A binder for this site on the large ribosomal subunit protein bL28 of Methylocella silvestris faces a mixed surface. Aliphatic side chains on a helix and neighbouring strand lie among charges of both signs, and covering the former risks depriving the latter of water. All structures and outcomes described here are computational estimates, and none has been measured.

Target sequence: MSRRCDLTGKAVQTGNLVSHSNHKTRTRFLPNLCNVTLISDVLQRKVRFRVAVAALRSVEHRGGLDAFLAKADDAELSLGARAIKREILKKQAAAS

Starting minibinder, 64 residues: DDDVDVDVSSPEGLLRLLAALYRSAVRRYGAESEHARSYRAQMIRQARQNGLSEIDIDDYRLRP

Predicted structure:
Amino acid sequence: MSRRCDLTGKAVQTGNLVSHSNHKTRTRFLPNLCNVTLISDVLQRKVRFRVAVAALRSVEHRGGLDAFLAKADDAELSLGARAIKREILKKQAAAS
Amino acid sequence: DDDVDVDVSSPEGLLRLLAALYRSAVRRYGAESEHARSYRAQMIRQARQNGLSEIDIDDYRLRP
């Protein structure tokens, strides 16, 4: 039922919770999630994500997928994102 | 009122974020890098989905 951001794990409402009347919100696109491919420099691979735009904004603000994941708390990440974060940190630690 | 977030549903908002990622990739890795090409391809796809001009996408990739 619920859709979740692949990075933050936040649930997004996709059901018809609005009133039965045809509210104007349906005249605009309502993609709470967007499909993007982000590239990890550390892992040297592309990762496809379905993410909230707010999460994508955070990734851009922090300068990329690797920086975003390295700084994010595990509690703020989905299980999949935590796995990617661990791979990045492990590879960075091995390089030092 | 939190039914629709304009930034979340705005095609221009998503394109702007992708353009920022593209410009960062060009600065770091070069315009011919897989990073830059991947973001450029994603911008083109999003523009086509929303009826935006492909030329606007090319302007994003070459000039700030």
């Amino acid at each position: 039922m619920s859709r979740r951001c692949d990075l933050t794990g936040k649930a997004v409402q996709t059901g018809n919770l609005v009133s039965h009347s045809n509210h104007k919100t349906r005249t605009r696109f309502l993609p709470n999630l967007c499909n993007v491919t982000l590239i990890s420099d550390v892992l040297q691979r592309k990762v496809r994500f379905r993410v909230a735009v707010a999460a994508l904004r955070s990734v851009e603000h922090r300068g990329g997928l690797d920086a975003f994941l390295a700084k994010a708390d595990d509690a703020e990440l989905s299980l999949g994102a935590r796995a990617i974060k661990r791979e990045i940190l492990k590879k960075q630690a091995a390089a030092s | 009122d939190d039914d629709v977030d304009v930034d979340v549903s705005s095609p221009e908002g998503l394109l702007r974020l992708l353009a920022a990622l593209y410009r960062s990739a060009v600065r770091r890795y070069g315009a011919e890098s897989e990073h830059a090409r991947s973001y450029r391809a994603q911008m083109i796809r999003q523009a086509r989905q929303n009826g935006l001009s492909e030329i606007d996408i090319d302007d994003y990739r070459l000039r700030p």

Initially, the binder's first helix rests Val8, Leu17, Ala20 and Leu21 against the target helix spanning Val53 to Glu60, while its second helix meets the strand around target Thr37. Each trial mutates the parent, meaning the best design so far.

The first trial, V6L+S24R+V26A+H35S, comes out ahead in the prediction and becomes the parent. In a shifted pose, binder Leu6 and Arg24 reach target Val53 and Gly63 respectively, where their predecessors had no stable partner. Binder Ser35 keeps the histidine's contact with target Ile39 and hydrogen bond to Asp41, while binder Ala26 stays off the interface. The added packing may help, but no mutation is isolated.

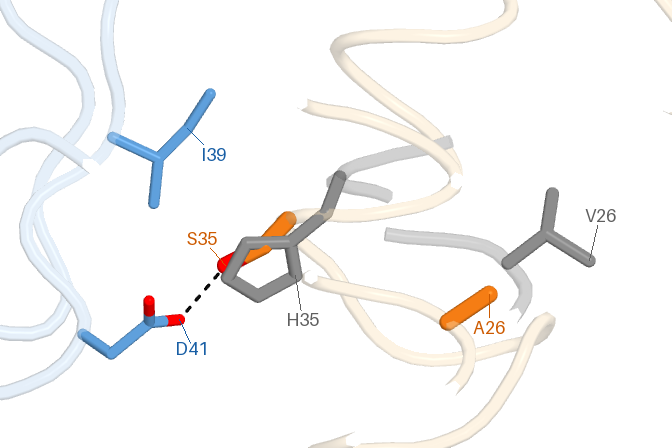
H35S and V26A with target Ile39 and Asp41, showing old side chains in gray, new ones in orange and target residues in blue. Dashes in these pictures mark polar contacts in a single prediction; a bond that most other predictions lack is treated as absent in the text.

S10E+A25M finishes about level with the parent, which is retained. Binder position 10 has no lasting contact before or after, and Met25 only grazes target Asp41, Gly63 and Gly64. The binder's N-terminal loop gains contacts as the pose shifts, without evident net benefit.

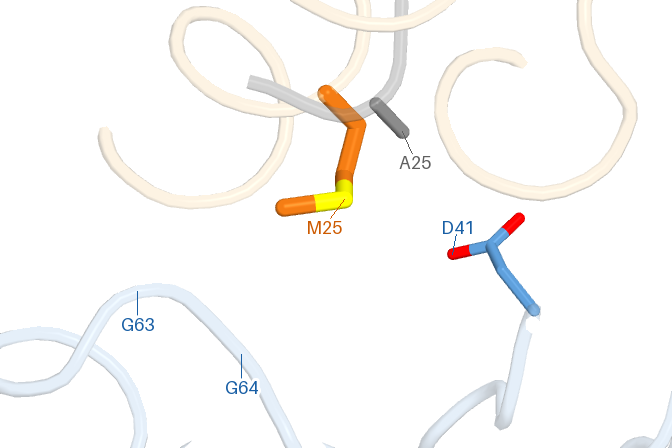
A25M with target Asp41, Gly63 and Gly64.

With D3P+S35N, the prediction is essentially unchanged and the parent stands. Binder Pro3 gives up a faint contact with target Pro31. Binder Asn35, like serine and histidine before it, touches target Ile39 and hydrogen-bonds to Asp41, suggesting that several polar side chains can serve here.

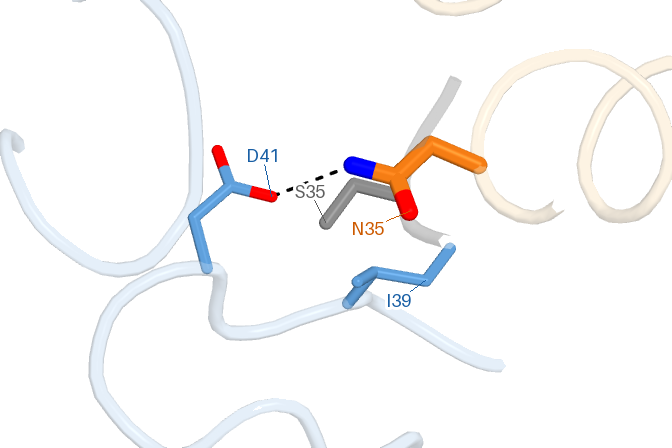
S35N beside target Ile39 and Asp41.

D3Y+Q42T ties approximately with the parent and is not kept. In a different pose, binder Tyr3 meets target Arg57 through packing and a backbone hydrogen bond. Binder Thr42 touches target Cys34 and bonds to the backbone of Asn35, whereas the glutamine bonded to that of Thr37. One set of interactions seems to substitute for another.

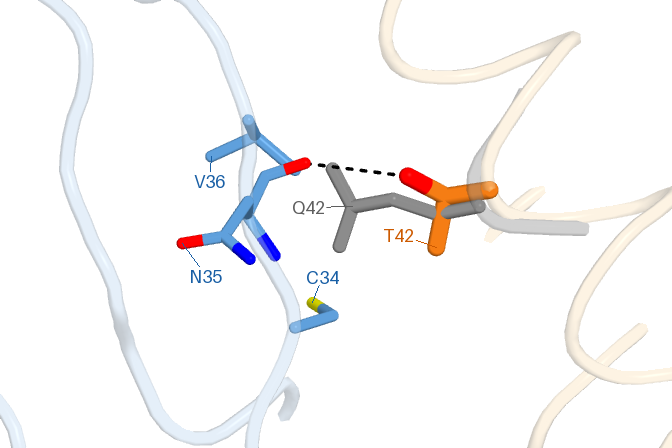
Q42T with target Cys34, Asn35 and Val36, the old binder superposed on the new pose.

L21F+A25M comes out slightly ahead and is carried forward. Binder Leu21 touched only target Glu60, but Phe21 also reaches Leu38, Leu56 and Val59, and binder Arg24 gains a salt bridge to target Glu60. Binder Met25 makes no persistent contact. An aromatic ring spanning the hydrophobic residues of strand and helix is therefore the likelier source of the gain.

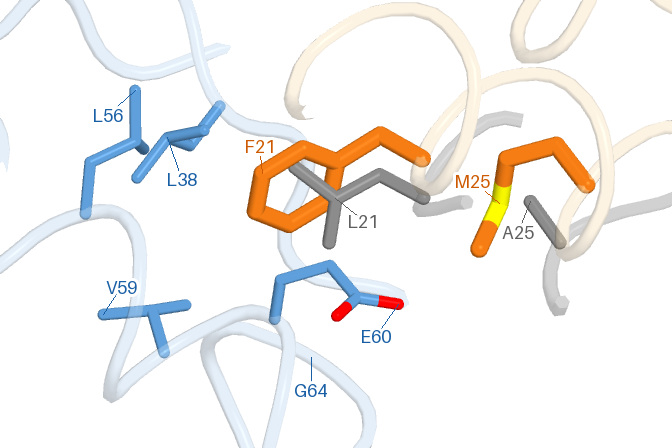
L21F and A25M with target Leu38, Leu56, Val59, Glu60 and Gly64.

The prediction puts D7Y+V8Q+L17K+A20N far behind the parent. No reliable pose emerges, so the new contacts are unknown. In the parent, Asp7 is peripheral, but Val8, Leu17 and Ala20 cover target Val53, Leu56, Arg57 and Glu60. Making all three polar plausibly removes a nonpolar face needed for docking, although their effects cannot be separated.

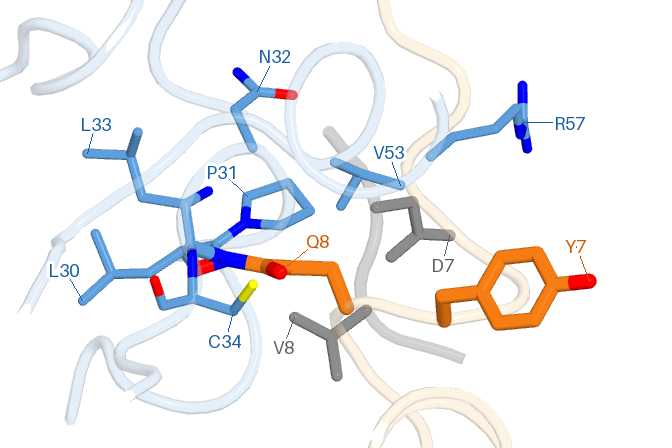
V8Q and D7Y with target Leu30 to Cys34, Val53 and Arg57, the old binder superposed on the new pose.

D7P+E34D comes out ahead and supplies the next parent. Binder Pro7 loses a marginal contact with target Arg28, while binder Asp34 just reaches target Lys46, which the parent's glutamate did not. Elsewhere, binder Gln46 gains a hydrogen bond to the backbone of target Asn35. That bond or a stiffer loop may contribute, since the mutated residues' own contacts explain little.

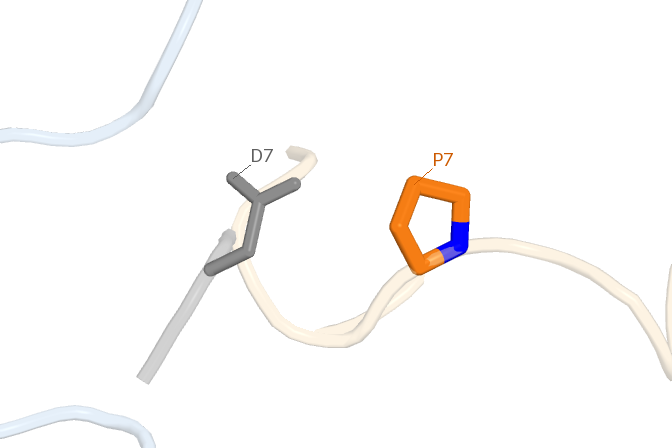
D7P, with the old binder superposed on the new pose and no target residue near enough to draw.

D3P+L17F falls behind in the prediction. Binder position 3 remains unengaged, and Phe17 covers the same target residues as leucine: Leu56, Arg57 and Glu60. Some contacts appear elsewhere, but the hydrogen bonds from binder Tyr29 to target Asp41 and from binder Gln46 to target Asn35 disappear, which may account for the setback.

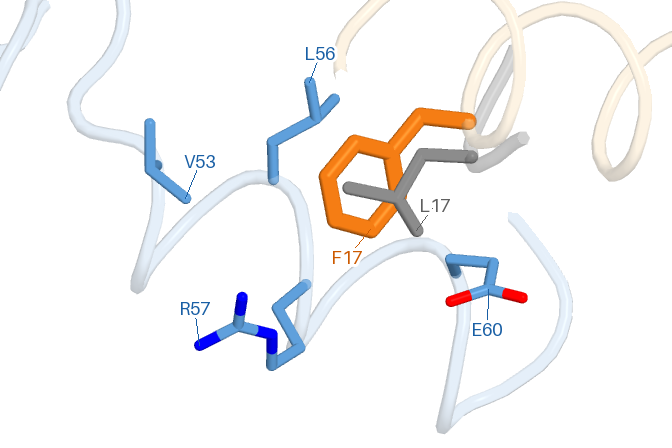
L17F with target Val53, Leu56, Arg57 and Glu60.

For V8R+S10E, the predicted result is behind the parent. Binder Arg8 abandons the valine's hydrophobic contact with target Val53, while the previously unengaged binder position 10 hydrogen-bonds to the backbone of target Asn32. The shifted binder also loses its Gln46 bond and the salt bridge from its Arg28 to target Asp41. These losses apparently outweigh the gains.

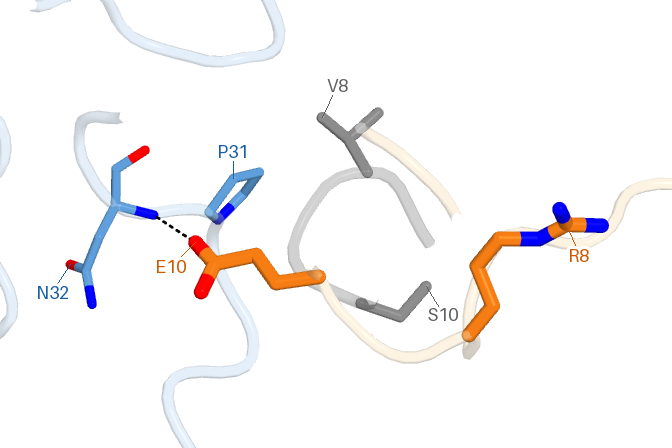
V8R and S10E with target Pro31 and Asn32, the old binder superposed on the new pose.

M25D+Y29K trails the parent. Binder Lys29 forms a salt bridge with target Asp41, replacing the tyrosine's packing and hydrogen bond. However, binder Asp25 puts a negative charge near that same carboxylate, which methionine merely brushed. Repulsion and loss of the ring are both plausible costs, and the binder's Gln46 bond is again absent.

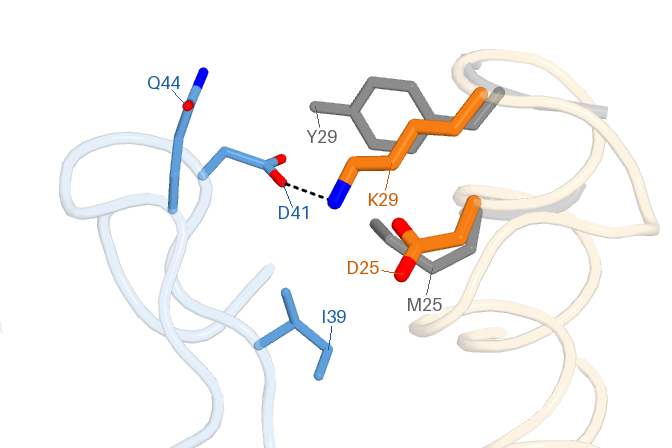
Y29K and M25D with target Ile39, Asp41 and Gln44.

L17R+R24L comes out behind. Binder Arg17 still lies along the target helix and pairs with its Glu60, but also approaches the positive charge of target Arg57. Binder Leu24 still touches target Gly63 but forfeits the arginine's salt bridge to Glu60. The ion pair thus moves to a seemingly less favourable setting, while binder Arg28, Tyr29 and Gln46 lose polar interactions.

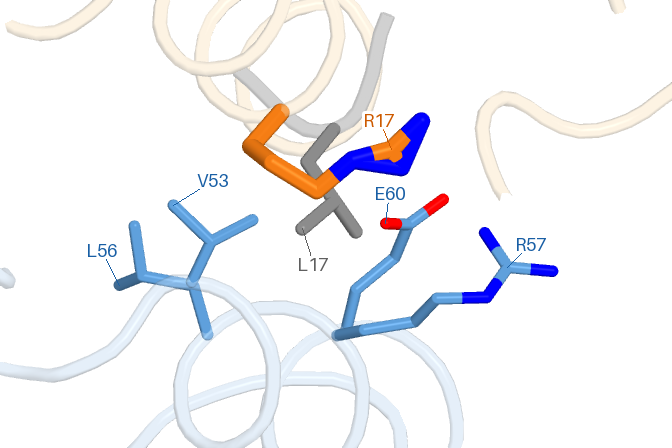
L17R with target Val53, Leu56, Arg57 and Glu60.

P11A+L17F ends slightly behind, leaving the parent in place. Neither proline nor alanine at binder position 11 engages the target. Binder Phe17 adds target Val53 to the leucine's contacts, but the pose shifts and the binder's Gln46 bond is lost. Broader packing evidently does not guarantee a better prediction.

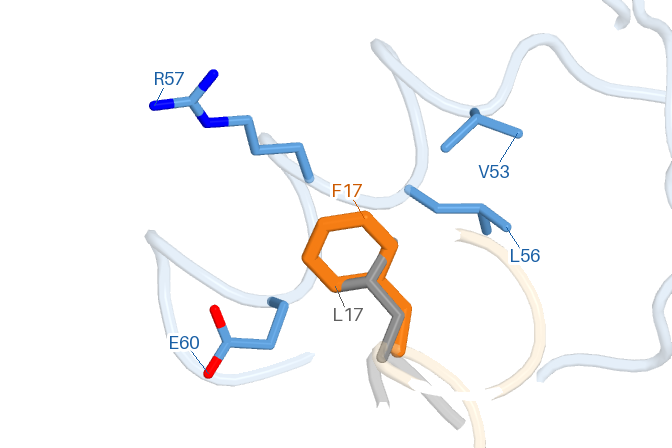
L17F beside target Val53, Leu56, Arg57 and Glu60.

D3P+P11A+A41S+D59P edges slightly ahead and is adopted. None of these binder positions holds a stable target contact before or after mutation. The pose shifts, but the contacts do not explain the gain.

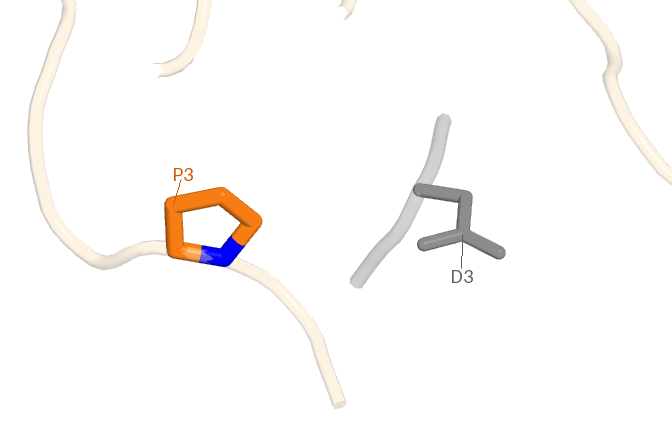
D3P, with the old binder superposed on the new pose and no target residue within drawing range.

The prediction places D5P+S10E ahead, making it the parent. Binder position 5 stays off the target, and Glu10 exchanges the serine's packing against target Pro31 for glancing contacts with Asn32 and Val53. Binder Leu6 and Arg28 gain packing against target Asn32 and Asp41 respectively, while binder Phe21 leaves target Leu56. Because earlier variants containing S10E did not improve, loop restraint by proline is a reasonable but unproven explanation.

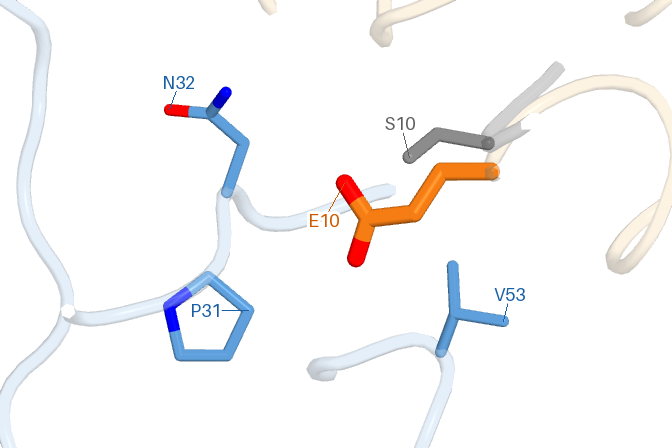
S10E with target Pro31, Asn32 and Val53.

L17F+Y60F comes out slightly ahead and is kept. Binder Phe17 adds target Val53 to the leucine's partners, binder position 60 remains outside the interface, and binder Tyr29 gains a hydrogen bond to target Gln44. Unlike in the earlier L17F trials, the binder's Gln46 bond survives. The ring's value may therefore depend on the surrounding sequence, though Y60F could also contribute.

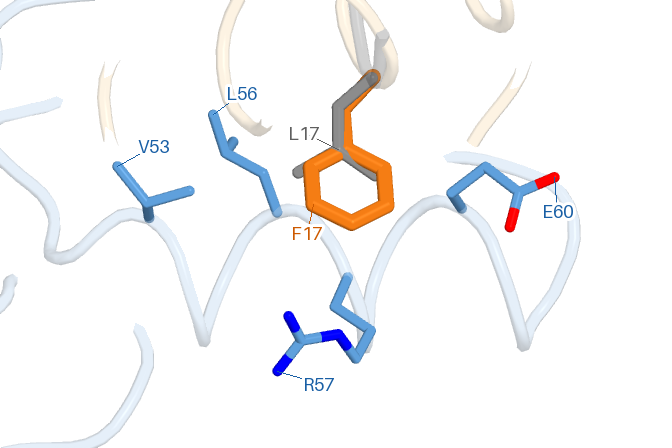
L17F against target Val53, Leu56, Arg57 and Glu60.

This variant is the best overall, with a confidently modelled interface, and it stands far ahead of the starting design in the prediction.

Final sequence: DDPVPLPVSEAEGLLRFLAAFYRRMARRYGAESDSARSYRSQMIRQARQNGLSEIDIDPFRLRP

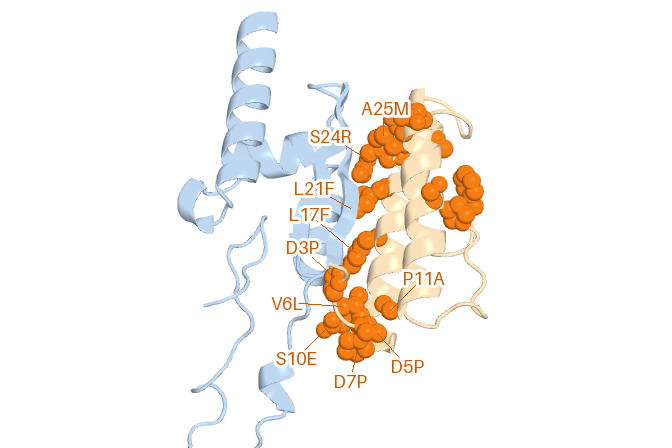
The final complex, with the target in pale blue, the binder in pale orange and side chains that differ from the start as orange spheres.

Against this target, the predictions favour a nonpolar centre bordered by matched polar groups. Binder Leu14, Phe17, Ala20 and Phe21 cover the target helix and adjacent Cys34 and Leu38. An aromatic ring suits binder position 21, where it spans helix and strand, whereas position 17 accepts leucine or, in some contexts, phenylalanine. Along the strand, binder Tyr39, Gln42 and Gln46 hydrogen-bond to the backbones of target Ile39, Thr37 and Asn35. Once the bond to Asn35 has appeared, every variant that falls behind lacks it, although this is only an association.

At the rim, the favoured binder offers Arg28 and Tyr29 to target Asp41, an acidic residue at position 34 to target Lys46, and Arg24 as packing for target Gly63. Prolines in the binder's N-terminal loop accompany several gains, for uncertain reasons. The predictions argue against making binder positions 8, 17 and 20 polar together, placing an acid beside target Asp41, or bringing a positive charge at binder position 17 close to target Arg57.